Researcher: The target is a phage ABA sandwich domain-containing protein, or possibly one domain of it, with this sequence: MSLSDEIKAALEADSDLMDYLTGGIYNDVEEINRQNTPEAFDANGELEPCALIKLGTESKLRSGILNSVNTPITIYFYQRAGYNIIEPAMDLAYVDLNDKKIGSHVWNIEYDIAVHQQRDTALDCALGSLRFVAKRMREIEVAGS

The starting binder is an antibody Fv: VH: DVQLQESGPSLVKPSQTLSLTCSVTGDSVTSGYWSWIRKFPGNRLEYMGYVNSSGTTFYNPSLKSRISITRDTSKNQYYLDLNSVTTEDTATYYCANLHRRYWGQGTLVTVSA VL: DIVLTQSPATLSVTPGNSVSLSCRASQSSDNLLHWYQQKSHESPRLLIKFISERDSGIPSRFSGSGSGTDFTLSINSVETEDFGMYFCQQRSEGLTTFGGGTKLEIK

Structure prediction before any mutation:
């Protein structure tokens, strides 16, 4: 499983979080939209509260530990109107990920920053985000990597 | 089109195990939260529990010693087992995914001698 | 440990009149308070989610309001298809709790 798949699975295992995120949690898509993430929308095409996981620019650790990296993780939270659903969801996601080992190659996930009370102009909706950094070993596979 | 369909016996004797199947088409039980809910003759609804994508379960504390919810991902089904039933377990049983607004039609199960 | 108390248990109304249904929670809701309708021989249907948002396809005569522990479902100008059971629902810590229901019936 990829790092983003492991993050998604860890968040989805929190039933309290999923009670807020009725539109689901996504990875491996460029954006939330009706074409690629139809379950994020109801039958009238109105956005449900949902989240999108994106990995950022990975960098090597400077301490001389070979194959070790910092991988930024940004989780975007979307709500059609207002922030009263995604703010509790962001708090739960923080608890689910901060200082955790997720999957087999992550030493620690550290909270970095939250961005509150923004808007997504393309979806015309409320937006918030959490950013973490995963400290991990790059996977080195014998074949097919 | 997602459909949920309950199946199982309509009559169960006291002290036996009530066993029901929810067959899901149009979506996969490998993702999300899949629940059982029952409606008693007085129109009271009771949430019974769920099984999620990893196979993790949650059970209503009022039922925790008697209930088991499982799934079979190869058949795209999930199941309810309720042990040691009494006449007070007579109800219409629904399978549901509350986040996705999926409900089965419900199946009446009567517990009587 | 959440109890949802709905009142009245039965509400008789002449079509065209407006009604309000009450739901009181034993603990404050974190916006996870929803309203369901169940007509005879049908599965429950979500009407109002997150206290006040109508679900897709729900007529504008339905509205939800409230905060803290006190919540109200309002039906403006009741129609004959509106008769049936109404439940509030709250979710917390994996558990979903339903209120005892209000039966809306023709006067």
């Amino acid at each position: 499983m990829s790092l983003s798949d492991e993050i998604k699975a860890a968040l989805e295992a929190d039933s309290d979080l999923m009670d807020y995120l009725t539109g689901g949690i996504y990875n491996d898509v460029e954006e939330i939209n009706r074409q690629n993430t139809p379950e994020a929308f109801d039958a009238n095409g109105e956005l449900e509260p949902c989240a999108l996981i994106k990995l950022g620019t990975e960098s090597k650790l400077r301490s001389g530990i070979l194959n070790s990296v910092n991988t930024p993780i940004t989780i975007y939270f979307y709500q059609r109107a207002g922030y009263n659903i995604i703010e509790p969801a962001m708090d739960l996601a923080y608890v689910d990920l901060n200082d955790k080992k997720i999957g087999s190659h992550v030493w620690n996930i550290e909270y970095d920053i939250a961005v509150h009370q923004q808007r997504d102009t393309a979806l015309d909706c409320a937006l918030g985000s959490l950013r973490f950094v995963a400290k991990r070993m790059r996977e080195i596979e014998v074949a097919g990597s | 089109d997602v459909q949920l369909q309950e199946s199982g016996p309509s009559l169960v004797k006291p002290s036996q195990t009530l066993s029901l199947t929810c067959s899901v088409t149009g979506d996969s039980v490998t993702s999300g939260y899949w629940s059982w809910i029952r409606k008693f003759p007085g129109n009271r609804l009771e949430y019974m529990g769920y099984v999620n994508s990893s196979g993790t379960t949650f059970y209503n504390p009022s039922l925790k010693s008697r209930i088991s919810i499982t799934r079979d991902t190869s058949k795209n089904q999930y199941y309810l087992d309720l042990n040691s039933v009494t006449t007070e377990d007579t109800a219409t049983y629904y399978c549901a995914n509350l986040h996705r607004r999926y409900w089965g039609q419900g199946t009446l199960v009567t517990v009587s001698a | 440990d959440i109890v949802l108390t709905q009142s009245p248990a039965t509400l008789s109304v002449t079509p065209g009149n407006s009604v309000s249904l009450s739901c009181r929670a034993s603990q404050s809701s974190d916006n996870l308070l929803h309203w369901y309708q169940q007509k005879s021989h049908e599965s429950p249907r979500l009407l109002i989610k997150f206290i006040s948002e109508r679900d897709s396809g729900i007529p504008s005569r339905f509205s939800g309001s409230g905060s803290g522990t006190d919540f109200t479902l309002s039906i403006n100008s009741v129609e004959t298809e509106d008769f049936g059971m109404y439940f509030c629902q709250q979710r917390s810590e994996g558990l979903t709790t339903f209120g005892g229901g209000t039966k809306l019936e023709i006067k």

Numbering runs sequentially along each chain, not by an antibody scheme. How does the Fv sit?

Modeller: The structures here are computed, not measured, as is every verdict on whether a change strengthens, weakens or maintains binding. The Fv covers a helical stretch of the target from Glu12 to Tyr20. Heavy-chain Tyr33, Tyr50 and His99 meet it around Ser15, Met18 and Asp19, while light-chain Leu32 and Arg91 converge on Asp19. Further out, heavy-chain Arg100 pairs with target Glu39, and heavy-chain Arg101 and light-chain Lys49 with Glu48. Light-chain Phe50 rests against target Ile85.

Researcher: What does heavy-chain p.Arg100Ser do?

Modeller: Predicted affinity falls. In CDR-H3, Arg100 lies against target Glu39 and forms a salt bridge with it, whereas the short, neutral serine makes no lasting contact. Neighbouring His99 also loses its Met18 packing and Asp19 hydrogen bond. Light-chain Phe50 gains contact with target Thr22, apparently too little to compensate. The starting design remains the current lead.

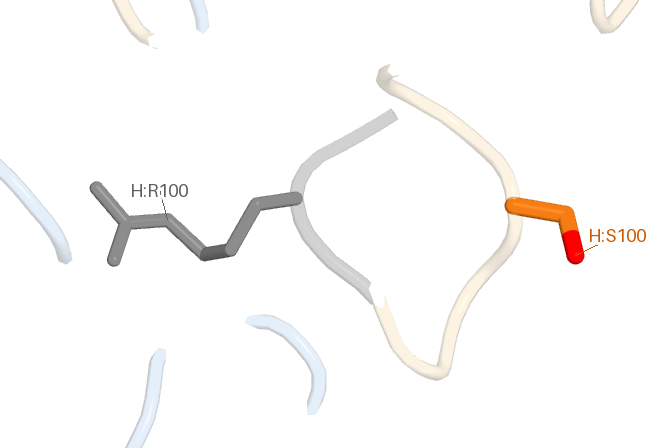
Heavy-chain p.Arg100Ser, with the old binder laid onto the new pose, shows the old side chain in gray and the new in orange; target residues, blue in these close-ups, are too distant to appear. Here and below, any dashes link polar atoms that lie close in one sampled model; only those that persist from model to model count as bonds in the text.

Researcher: And light-chain p.Glu53Lys, in CDR-L2?

Modeller: That is predicted to destabilize the complex, so it is set aside. Glu53 forms a salt bridge with target Arg80, while the lysine only grazes Glu46. Light-chain Ser56 also comes away from target Asn44. Although much of the site is acidic, this position has a basic partner, which probably explains why reversing the charge costs something.

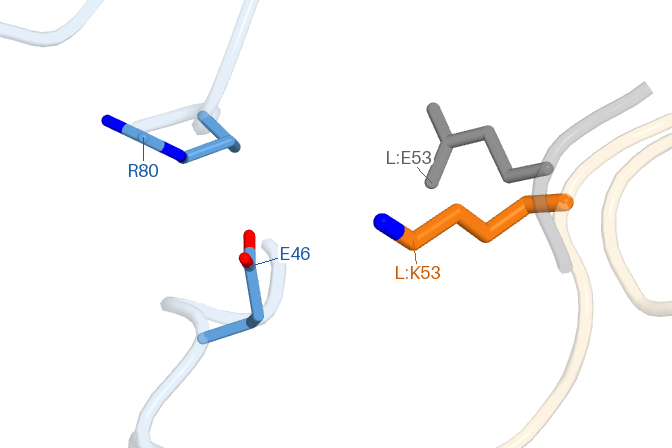
Light-chain p.Glu53Lys is shown with target Glu46 and Arg80.

Researcher: What about heavy-chain p.His99Gln together with light-chain p.Asn31Gly?

Modeller: The pair is predicted to be damaging, and neither is kept. Glutamine preserves the histidine's hydrogen bond to target Asp19 but gives up both the packing on Met18 and the bond to its backbone. In CDR-L1, glycine has no side chain to replace the bond from Asn31 to the backbone of target Asn84. Either loss could be responsible.

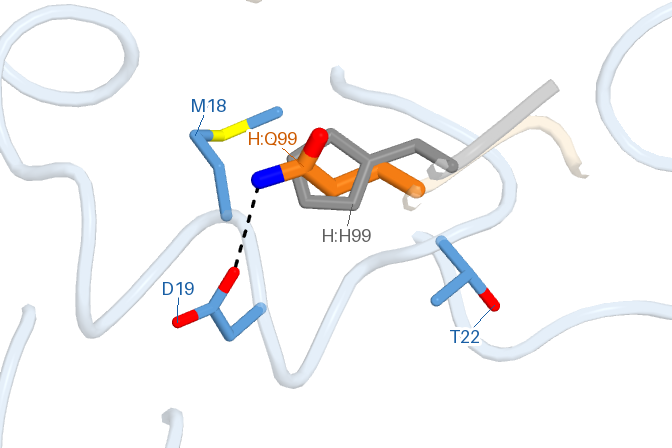
Heavy-chain p.His99Gln is shown with target Met18, Asp19 and Thr22.

Researcher: How does a design with light-chain p.Leu32Tyr and p.Ser56Arg fare?

Modeller: Predicted affinity falls sharply, and the current lead stands. Leu32 normally nestles against target Asp19 and Tyr20, and Ser56 against Asn44. The variant has no reliably modelled binding position, so its contacts cannot be read. Both replacements are bulkier and might crowd the interface, but their effects cannot be separated.

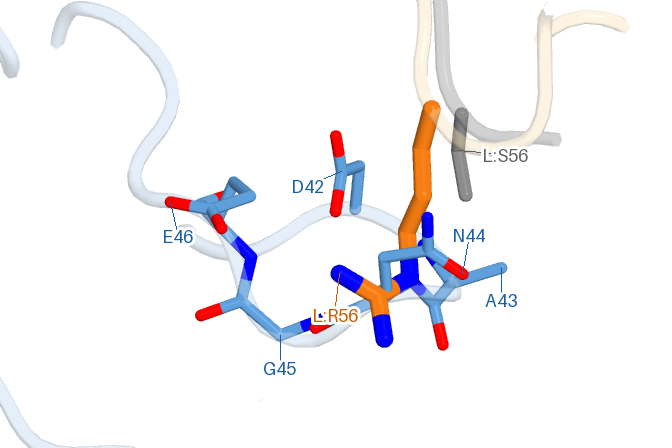
Light-chain p.Ser56Arg, with the variant laid onto the earlier design's pose, is shown beside target residues Asp42 to Glu46.

Researcher: What happens with heavy-chain p.Tyr33Leu?

Modeller: It is predicted to destabilize the complex severely and is dropped. This CDR-H1 tyrosine hydrogen-bonds to the target backbone at Glu12 and Ser15 and packs against Ser15 and Met18. Leucine, with no polar group, keeps only the Ser15 packing. The pose shifts, and light-chain Ser56 and Glu93 lose their contacts with target Asn44 and Asp16. That suggests the tyrosine helps position the whole Fv.

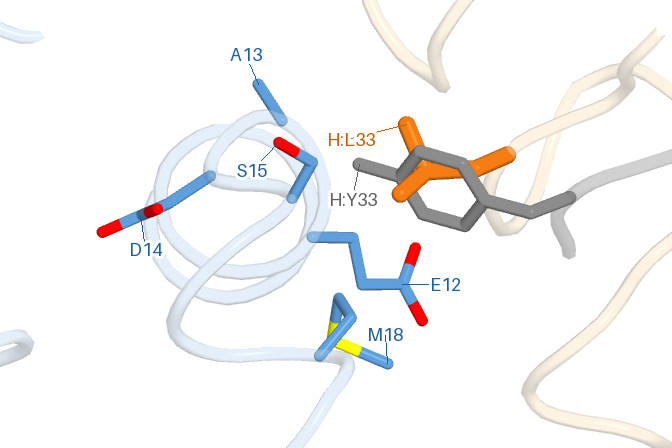
Heavy-chain p.Tyr33Leu is shown with target Glu12 to Ser15 and Met18.

Researcher: And heavy-chain p.Tyr33Trp combined with p.Tyr50Phe?

Modeller: This design is predicted to be highly damaging, so it goes no further. Both tyrosines originally lie against target Ser15, and the variant yields no trustworthy pose. The replacements are aromatic, but each lacks the hydroxyl, and tryptophan is larger. A need for tyrosine's shape and hydroxyl at 33 would fit the leucine result too, though the CDR-H2 change at 50 may contribute.

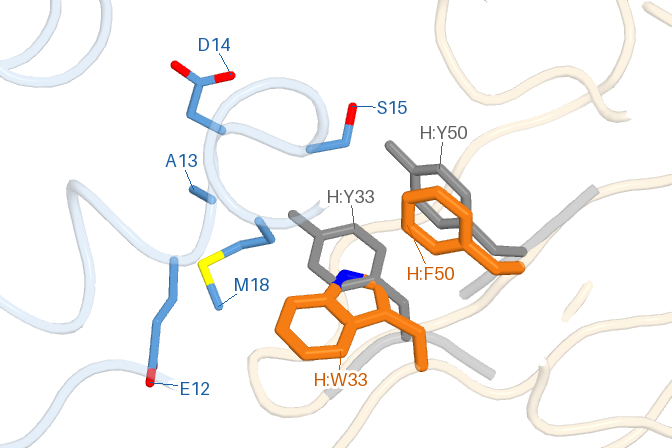
Heavy-chain p.Tyr33Trp and p.Tyr50Phe, with the variant laid onto the earlier design's pose, are shown with target Glu12 to Ser15 and Met18.

Researcher: What does heavy-chain p.Ser31Lys do?

Modeller: Predicted affinity rises, and this becomes the current lead. Ser31, in CDR-H1, has no stable contact with the target. The long, positively charged lysine reaches target Glu39 and forms a salt bridge. The gain likely comes from adding a charge pair at a position that was previously unused.

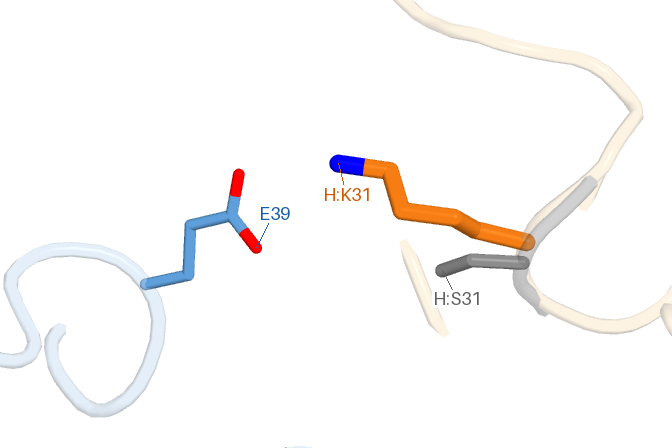
Heavy-chain p.Ser31Lys is shown with target Glu39.

Researcher: On that background, what about light-chain p.Asp30Glu?

Modeller: It is predicted to be tolerated, with affinity about unchanged. In the current lead, this CDR-L1 aspartate only brushes target Tyr20. The glutamate bonds to Tyr20 through its own backbone, and heavy-chain Arg100 picks up a hydrogen bond to the backbone of target Thr22. The charge stays the same and these additions bring no clear benefit, so Asp30 stays.

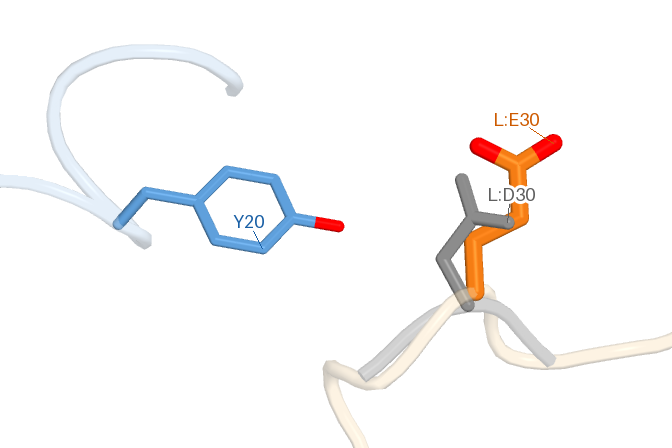
Light-chain p.Asp30Glu is shown with target Tyr20.

Researcher: How about light-chain p.Leu32Arg?

Modeller: A steep fall in predicted affinity rules it out. The leucine's packing against target Asp19 and Tyr20 gives way to a complex that cannot be modelled with confidence. An arginine near Asp19 might look attractive, but the spot may only suit a compact, nonpolar side chain. That would also fit the earlier design with tyrosine here.

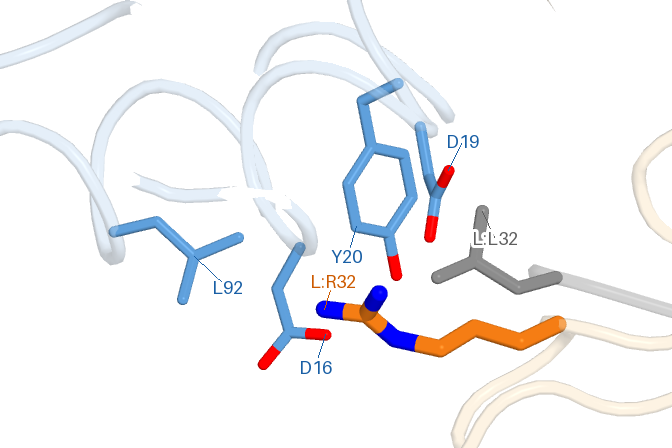
Light-chain p.Leu32Arg, with the variant laid onto the earlier design's pose, is shown with target Asp16, Asp19, Tyr20 and Leu92.

Researcher: And heavy-chain p.Asn52Arg, in CDR-H2?

Modeller: Predicted affinity falls, leaving the current lead in place. Asn52 makes only glancing contact with target Ala13, and arginine packs against it more fully. The contacts do not explain the decline, though the new charge forms no salt bridge.

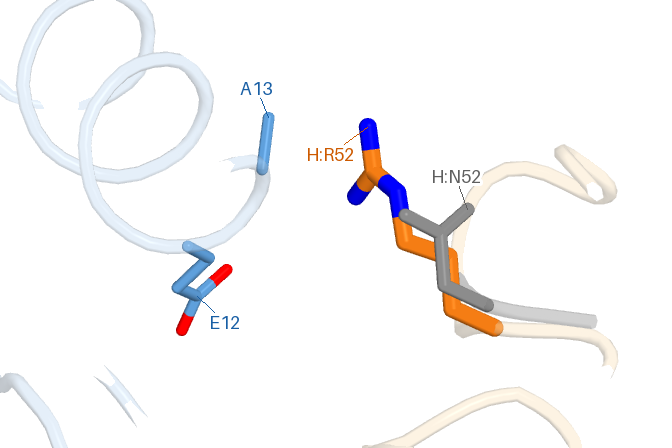
Heavy-chain p.Asn52Arg is shown with target Glu12 and Ala13.

Researcher: What is the effect of light-chain p.Asp30Arg?

Modeller: It is predicted to stabilize the complex and joins heavy-chain Lys31 in the current lead. Where aspartate skims target Tyr20, arginine lightly touches Tyr20, Pro88 and Asp91. Light-chain Asn31 gains a hydrogen bond to Tyr20, and heavy-chain His99 now packs against target Asp19. The arginine forms no steady salt bridge, so the benefit may come from those neighbours or from a better charge match to the acidic surface. Charge would also account for glutamate making little difference.

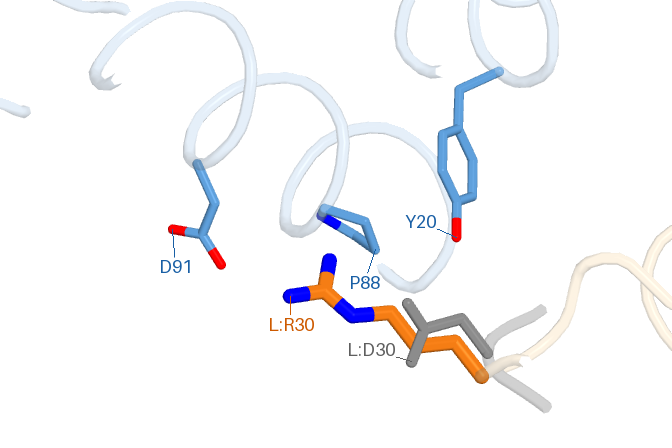
Light-chain p.Asp30Arg is shown with target Tyr20, Pro88 and Asp91.

Researcher: What about heavy-chain p.His99Leu?

Modeller: Predicted affinity drops heavily, so histidine stays. By now His99 packs against target Met18, Asp19 and Thr22 and hydrogen-bonds to Asp19. Leucine keeps the Met18 and Asp19 packing but loses Thr22 and the hydrogen bond. New contacts from light-chain Arg30 to target Leu92, and from light-chain His34 and Phe50 to Asp19, do not rescue it. The earlier glutamine kept the Asp19 bond without the packing, so the position seems to need both, although that design carried a second substitution.

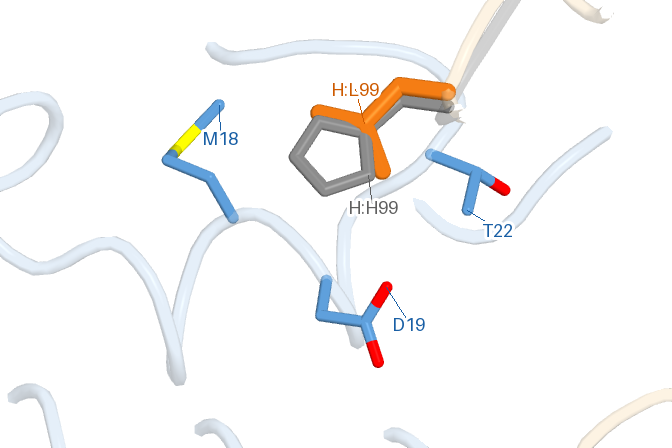
Heavy-chain p.His99Leu is shown with target Met18, Asp19 and Thr22.

Researcher: How do heavy-chain p.Ser54Gln and light-chain p.Arg91Lys do together?

Modeller: They are predicted to be advantageous, and both enter the current lead. In CDR-H2, Ser54 has no persistent contact, while the longer glutamine hydrogen-bonds to the backbone of target Ala9. In CDR-L3, Arg91 packs and pairs with target Asp19. Lysine gives up the packing but bridges both Asp16 and Asp19 and hydrogen-bonds to Ser15. Light-chain Asp55 also no longer sits close to the like-charged target Asp42. Neither substitution appears alone, so the credit cannot be assigned.

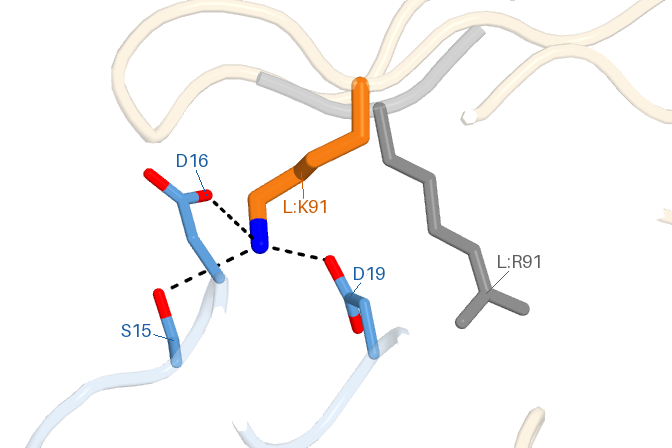
Light-chain p.Arg91Lys is shown with target Ser15, Asp16 and Asp19.

Researcher: And light-chain p.Lys49Gly?

Modeller: Predicted affinity holds roughly steady, and the substitution is not adopted. This framework lysine starts out paired with target Glu48 but only grazes it in the current lead, which may be why removing it matters little. Glycine makes no stable contact, and light-chain Ser56 loses its packing on target Asn44 without evident cost.

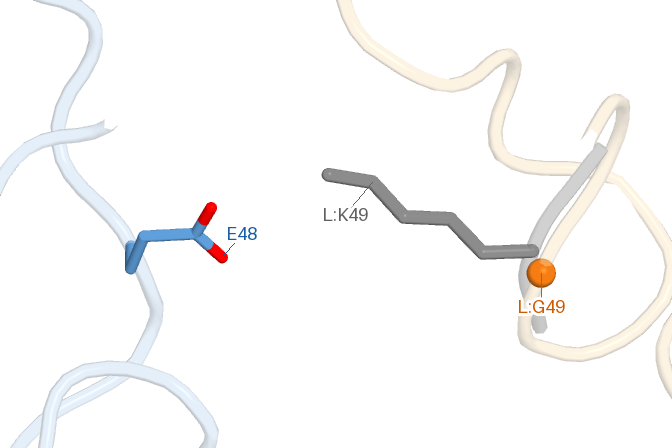
Light-chain p.Lys49Gly is shown with target Glu48.

Researcher: Which design comes out best overall?

Modeller: The one combining heavy-chain p.Ser31Lys and p.Ser54Gln with light-chain p.Asp30Arg and p.Arg91Lys. Its interface is confidently modelled, and its predicted affinity is far above that of the starting design. Its sequence is: VH: DVQLQESGPSLVKPSQTLSLTCSVTGDSVTKGYWSWIRKFPGNRLEYMGYVNSQGTTFYNPSLKSRISITRDTSKNQYYLDLNSVTTEDTATYYCANLHRRYWGQGTLVTVSA VL: DIVLTQSPATLSVTPGNSVSLSCRASQSSRNLLHWYQQKSHESPRLLIKFISERDSGIPSRFSGSGSGTDFTLSINSVETEDFGMYFCQQKSEGLTTFGGGTKLEIK

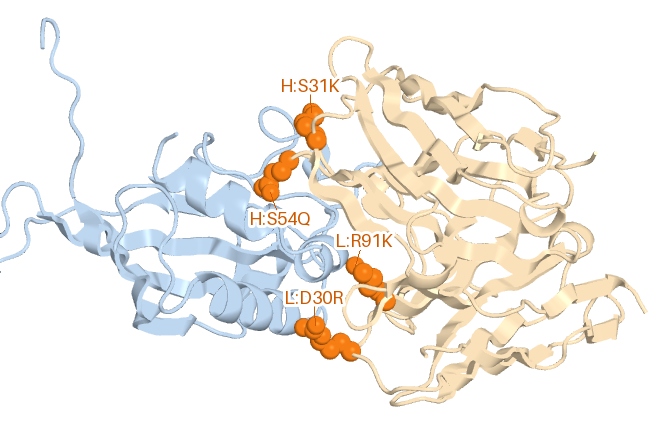
The whole final complex shows the target in pale blue and the binder in pale orange, with side chains that differ from the start as orange spheres.

Researcher: So what does this target want from a binder?

Modeller: The predictions favor a closely fitted core on the target's Glu12 to Tyr20 stretch. That means tyrosine at heavy-chain 33 for backbone hydrogen bonds and packing, histidine at heavy-chain 99 to pack on Met18 and bond to Asp19, and a compact leucine at light-chain 32 against Asp19 and Tyr20.

Around that core, they favor positive charge near particular acids: heavy-chain Lys31 and Arg100 at target Glu39, and light-chain Arg30 near target Asp91. Light-chain Lys91 between target Asp16 and Asp19 and heavy-chain Gln54 reaching the Ala9 backbone are supported as a pair.

They disfavor swapping the core's polar rings for leucine, putting bulk at light-chain 32, and adding positive charge indiscriminately. Heavy-chain 52 is better left as asparagine than arginine, and light-chain 53, which pairs with target Arg80, is best kept acidic.